Student: The target is an antibiotic biosynthesis monooxygenase from Kouleothrix sp., and the binder is a 78-residue minibinder.

Target sequence: MIALTVSIEVLPEHIDAFIAATLANAHGARSEPGNLRFDVLRAEDNPQHFTLYEVYASAEALAAHRETPHYQRWLADVTPWMARPRTRVISQLLFFGDAAIH

Starting binder: SSFAEFREASRALYEKVKASGDEEAERIFLKFVQEIVSLFEEEDLSPEEIKARAEEYAERYGGPPAEIIRAFIKDVLN

Here is the predicted structure of the unmutated complex.
Amino acid sequence: MIALTVSIEVLPEHIDAFIAATLANAHGARSEPGNLRFDVLRAEDNPQHFTLYEVYASAEALAAHRETPHYQRWLADVTPWMARPRTRVISQLLFFGDAAIH
Amino acid sequence: SSFAEFREASRALYEKVKASGDEEAERIFLKFVQEIVSLFEEEDLSPEEIKARAEEYAERYGGPPAEIIRAFIKDVLN
């Protein structure tokens, strides 16, 4: 299992559109057999800053995500709304919190 | 900056590609955007290095899709 942490700075006038597009991509990602988590976070102290936290079963599952129409459309739609290139950190998952904890 | 120029041009070109109704052109454009964004994310590449890699990507296609990608490269990454 691998984790992906993505940091995105969004131009202020595009925040609502970015949220809508990114939630649509998150729903698409959650339908993929190799996606185990897709969280969309907005920083409280910087409302223009978003974090995507994603977990994939394997490197192949992450590669498959990038070939999906929902990801590719998302990227083409939201890239003009980013203040700078997003940053990504790929991590080995050392502990996976139980998403079914309720 | 070269990213700012890229994002402005990608928006404008994507609108034209969507309006064309050509699904193959849209598919190729979406993969092209993905490739260029990945270059901006990987490291602090010079505009010349990014342009060269984008031209290599354009060489994979013939005809109108390749011409679209090359026009984009010349207008945006210069």

How does the binder sit?

Tutor: It lays two helices against the target. On helix 1, F3, F6, R7, R11 and Y14 cover target residues between A76 and P85. On helix 2, L30, Q34, V37 and F40 meet the target around Q72, L75 and P85, while K31 pairs with target E67, and E41 with target R86 and R88. These structures are models, and every effect on binding is a computed estimate that no experiment has tested.

Student: How would binding shift if the binder took on E41D?

Tutor: It would likely weaken, so the starting design remains the incumbent. Binder E41 lies against target R86 and forms salt bridges with R86 and R88. Aspartate keeps only the bridge to R86, probably because it is a carbon shorter. A new hydrogen bond from binder S38 to target R66 does not compensate.

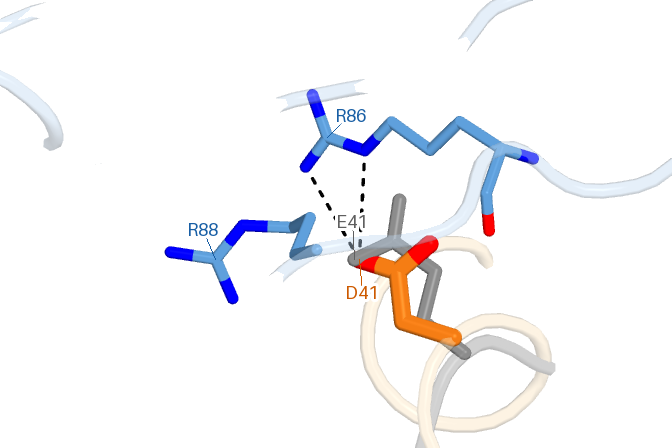
E41D beside target R86 and R88, with the old side chain gray, the new one orange and target residues blue. Dashes in these pictures mark polar contacts in a single prediction; only those that persist from model to model count as bonds in the text.

Student: If we swap in E43R, does the binder hold on any differently?

Tutor: Yes, it is predicted to hold on better, and this becomes the incumbent. Neither side chain at this loop position makes lasting contact with the target. Binder E41 now also rests against target R88, but the contacts do not really explain the gain.

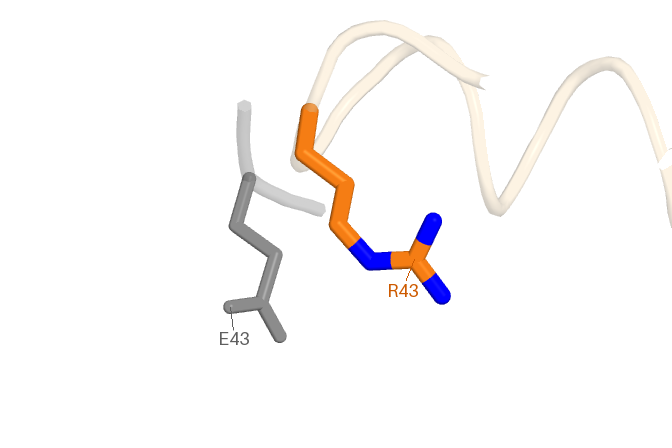
E43R, with no target residue near enough to be drawn.

Student: Tell me if Q34Y+F40V compromises binding.

Tutor: Yes, severely, the prediction says, and the variant has no reliable placement on the target. Binder Q34 hydrogen-bonds to target Q72 and the backbone of R66, while F40 covers target P85. Tyrosine may be too bulky for the first site and valine too small for the second, but this round cannot separate them.

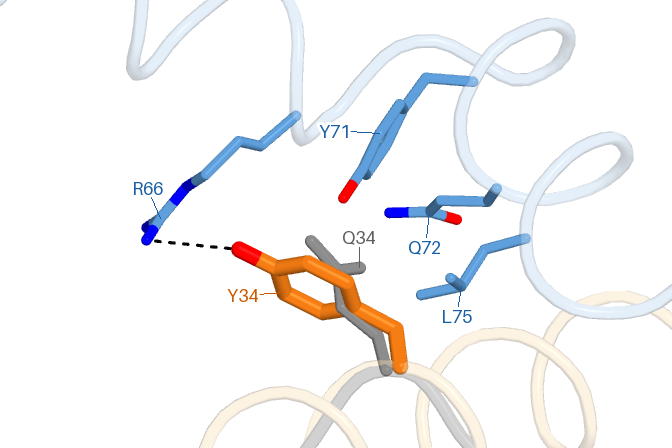
Q34Y among target R66, Y71, Q72 and L75.

Student: How would binding shift with L30F+E41R?

Tutor: It would likely weaken greatly, with no dependable model of the complex. Binder L30 sits against target Q72 and R73, where a ring might crowd. E41R puts a positive charge where an acid paired with target R86 and R88. Repulsion is plausible, though either substitution could contribute.

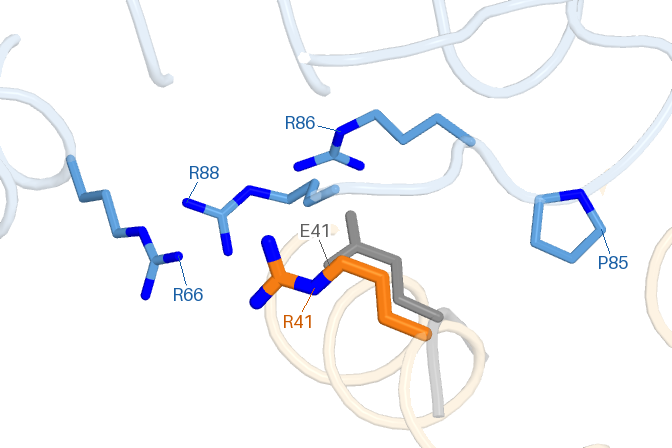
E41R with target R66, P85, R86 and R88.

Student: Does the F3D+E41D variant hold on any differently?

Tutor: Yes, it is expected to lose much of its hold, and its placement becomes uncertain. Binder F3 spreads over target T79, M82, R84 and P85, a surface that a small, charged aspartate would cover poorly. E41D alone cost less in the starting design, which casts suspicion on F3D without isolating it.

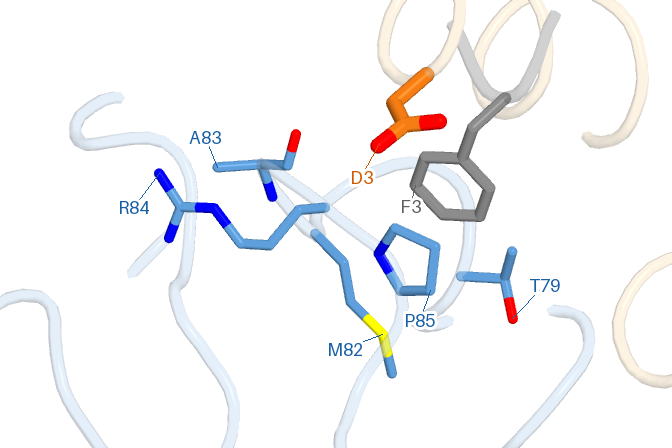
F3D, laid onto the earlier design's pose, near target T79, M82, R84 and P85.

Student: Tell me if E26R+E41Q compromises binding.

Tutor: Yes, predicted binding falls sharply, and no convincing arrangement emerges. In the incumbent, binder E26 forms a salt bridge with target R73. The pair reverses that acid's charge and neutralizes E41, so I infer that the target's arginines lose partners at both sites.

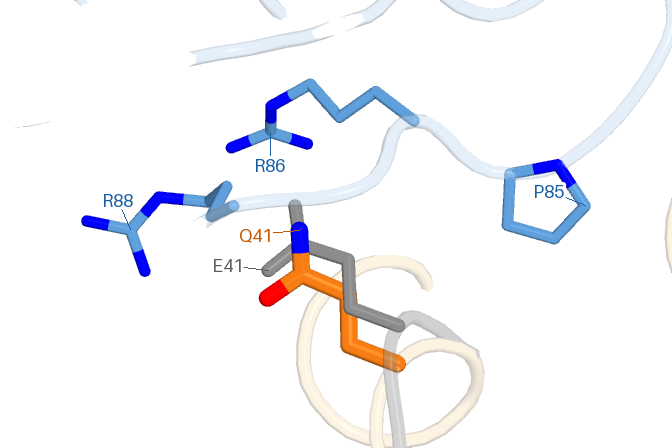
E41Q beside target P85, R86 and R88.

Student: How would binding shift if the binder took on F3W?

Tutor: It would probably strengthen, and W3 joins R43 in the incumbent. Tryptophan keeps phenylalanine's contacts with target T79, M82, R84 and P85 and adds a hydrogen bond to the M82 backbone. Its ring NH can donate a bond that phenylalanine cannot, which may explain the gain. Binder R7 also trades its backbone bond to target A83 for one to P80.

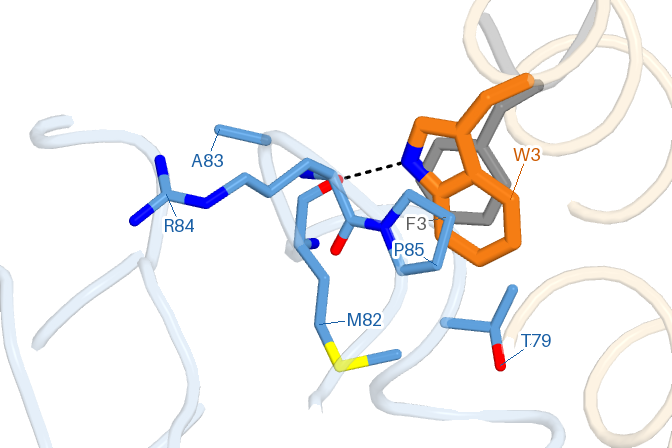
F3W against target T79, M82, R84 and P85.

Student: If we swap in Y14I, does the binder hold on any differently?

Tutor: Yes, its predicted hold is far weaker. Binder Y14 lies across target A76 and D77, whereas isoleucine touches A76 and P80. Binder R7 loses its bond to the P80 backbone, although it gains contact with target L11, and binder V33 with target A76. The tyrosine's reach and flat ring seem to matter more than these new contacts.

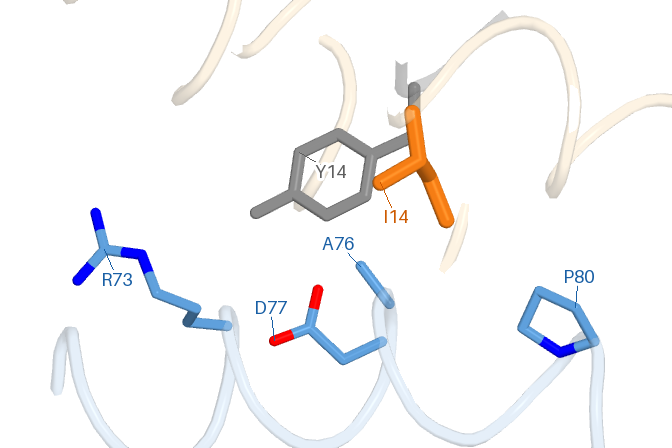
Y14I near target R73, A76, D77 and P80.

Student: Tell me if W3F+E26M compromises binding.

Tutor: Yes, heavily, by the prediction, which finds no trustworthy fit. Phenylalanine cannot make W3's hydrogen bond to target M82, and methionine cannot make E26's salt bridge to target R73. Earlier designs docked with F3, so that reversal alone seems an incomplete explanation.

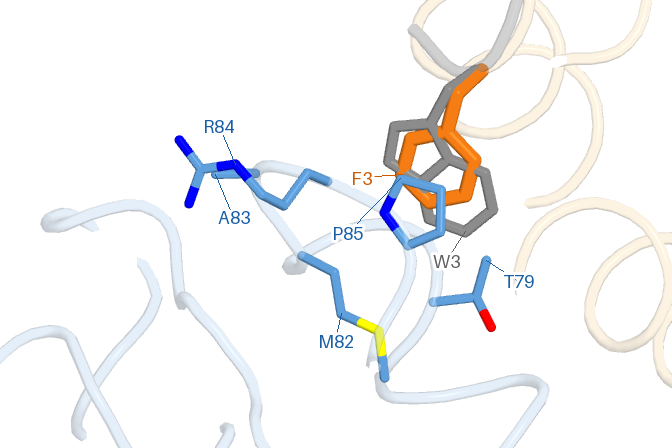
W3F beside target T79, M82, R84 and P85.

Student: How would binding shift with R7L?

Tutor: It would likely weaken drastically, leaving no well-defined complex. Binder R7 lies along target T79 and P80 and hydrogen-bonds to the backbone of P80 and M82. Leucine offers a greasy surface but no side-chain donor, so those backbone bonds are probably what it lacks.

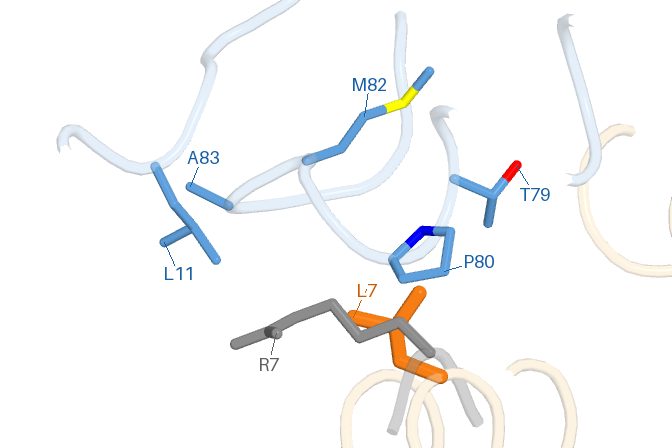
R7L near target L11, T79, P80, M82 and A83.

Student: Does the W3I variant hold on any differently?

Tutor: Yes, it is predicted to lose hold badly, again without a credible placement. Isoleucine has neither the ring that covers target T79, M82, R84 and P85 nor the NH that bonds to M82. Phenylalanine was workable here and aspartate appeared in a poor variant, so I infer that the site needs a broad aromatic face, beyond simple hydrophobicity.

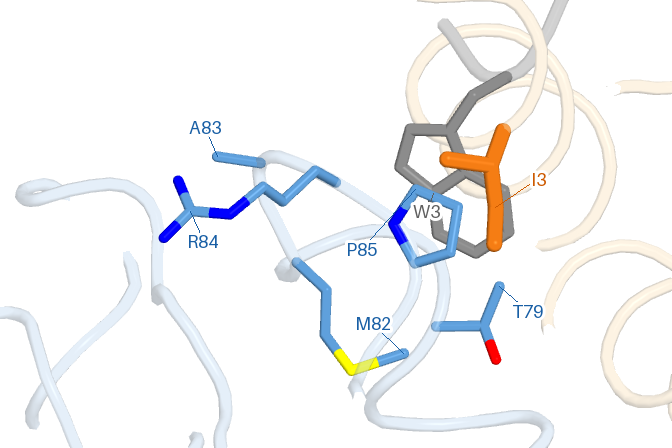
W3I, laid onto the earlier design's pose, near target T79, M82, R84 and P85.

Student: Tell me if Q34D compromises binding.

Tutor: No, predicted binding is about the same, and the incumbent keeps Q34. Aspartate gives up the hydrogen bonds to target Q72 and the R66 backbone, but forms a salt bridge with R66 and still touches L75. Binder S38 also gains a hydrogen bond to R66. It looks like an even exchange of polar contacts.

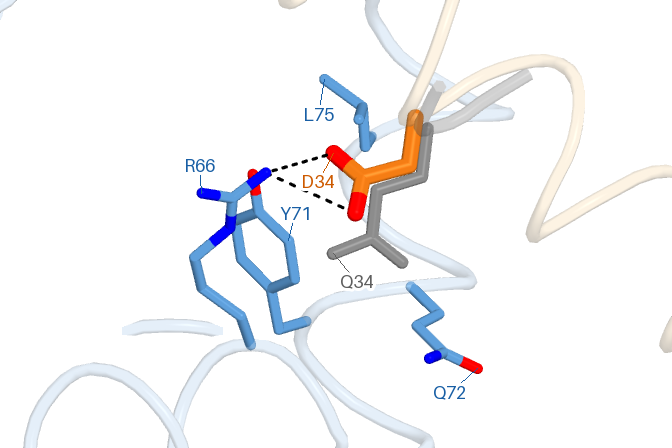
Q34D among target R66, Y71, Q72 and L75.

Student: How would binding shift if the binder took on E41H?

Tutor: It would likely weaken. Histidine still rests against target R88 but loses contact with R86, and the salt bridges go. Taken with the aspartate, arginine and glutamine variants, this suggests that binder position 41 needs both negative charge and glutamate's length.

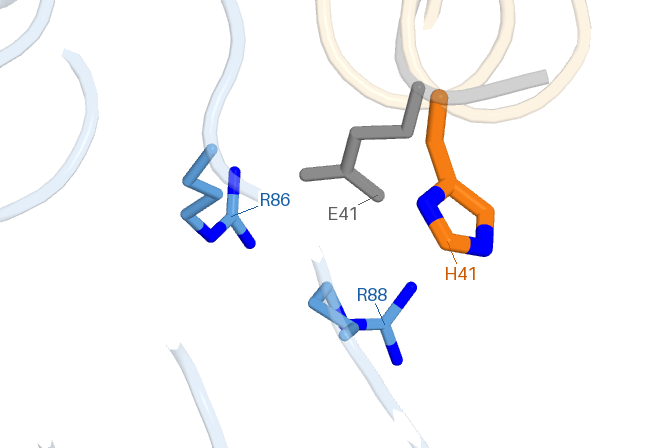
E41H beside target R86 and R88.

Student: If we swap in S10V+R11G, does the binder hold on any differently?

Tutor: Yes, it is expected to hold on better, and both substitutions enter the incumbent. Binder S10 only grazes target T79 and P80, whereas valine settles against them. Meanwhile, glycine gives up most of R11's contact with P80. Valine may fill that nonpolar spot better, or removing arginine may help; neither is tried alone, so the gain belongs to the pair.

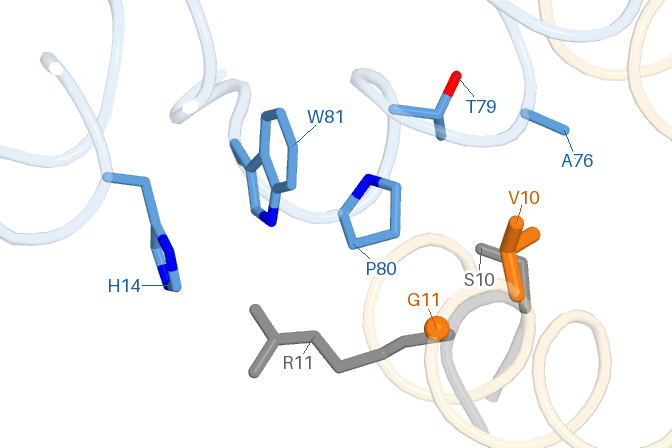
S10V+R11G near target A76, T79, P80 and W81.

Student: Tell me if S38D compromises binding.

Tutor: No, binding is predicted to stay intact but no better, so the incumbent stands. Binder S38 just brushes target R66, and aspartate makes a salt bridge with it. As with Q34D, pairing with R66 brings no net benefit, perhaps because the cost of shedding water offsets the attraction.

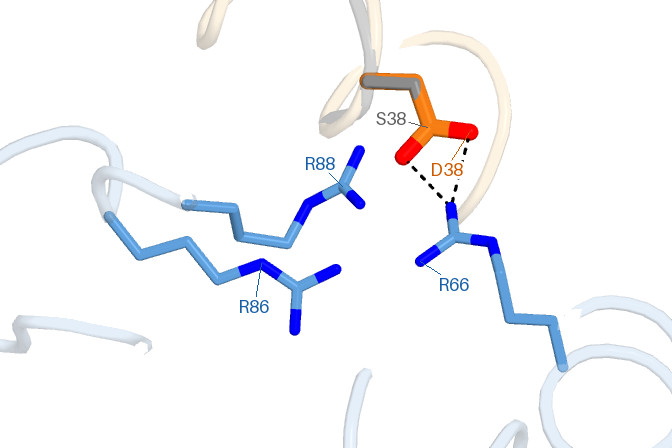
S38D with target R66, R86 and R88.

Student: How would binding shift with E26V?

Tutor: It would likely weaken. Binder E26's salt bridge to target R73 disappears, and valine, short and uncharged, makes no lasting contact in its place. The bridge from binder K18 to target D77 goes too, so the cost may extend beyond one residue.

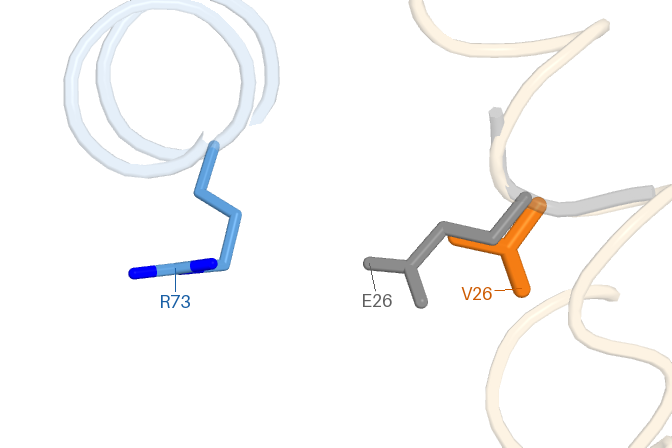
E26V near target R73.

Student: Does the E26Q variant hold on any differently?

Tutor: Yes, it is predicted to lose hold. Glutamine is about glutamate's size, yet it keeps no regular contact with the target, and binder L30 also slips off target R73. That points to charge as the need at position 26, consistent with the valine result and the paired variants carrying arginine or methionine.

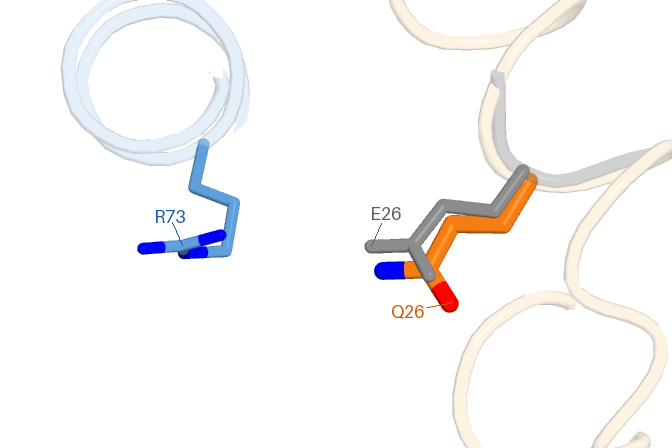
E26Q near target R73.

Student: Which design is best overall?

Tutor: The incumbent carrying F3W+S10V+R11G+E43R. Its predicted binding is far better than the starting design's, and its interface is modeled with confidence.

Final binder: SSWAEFREAVGALYEKVKASGDEEAERIFLKFVQEIVSLFEERDLSPEEIKARAEEYAERYGGPPAEIIRAFIKDVLN

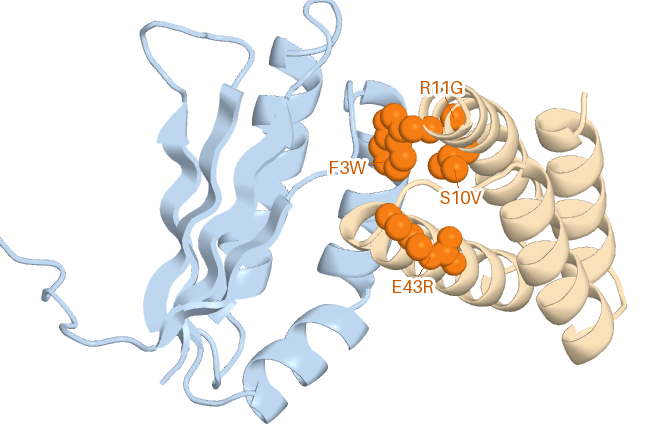
The whole final complex, with the target pale blue, the binder pale orange and the side chains that differ from the start as orange spheres.

Student: What does this target want from a binder?

Tutor: On binder helix 1, the predictions favor an aromatic at position 3, preferably tryptophan, to cover target T79, M82, R84 and P85 and bond to the M82 backbone. They favor arginine at 7 for backbone hydrogen bonds, tyrosine at 14 over target A76 and D77, and valine at 10 against target T79 and P80, together with glycine at 11.

On helix 2, they favor glutamates at 26 and 41, facing target R73 and the R86 and R88 pair. Binder position 34 accepts glutamine or aspartate, while an acid aimed at target R66 adds no clear benefit. Binder F6, K18, L30, V37 and F40 complete the interface, though none is varied alone, and R43 is favored for reasons the contacts leave open.

The predictions argue against aliphatic replacements like those tried at binder positions 3, 7 and 14, against removing the negative charge at 26 or 41, and against shortening the acid at 41.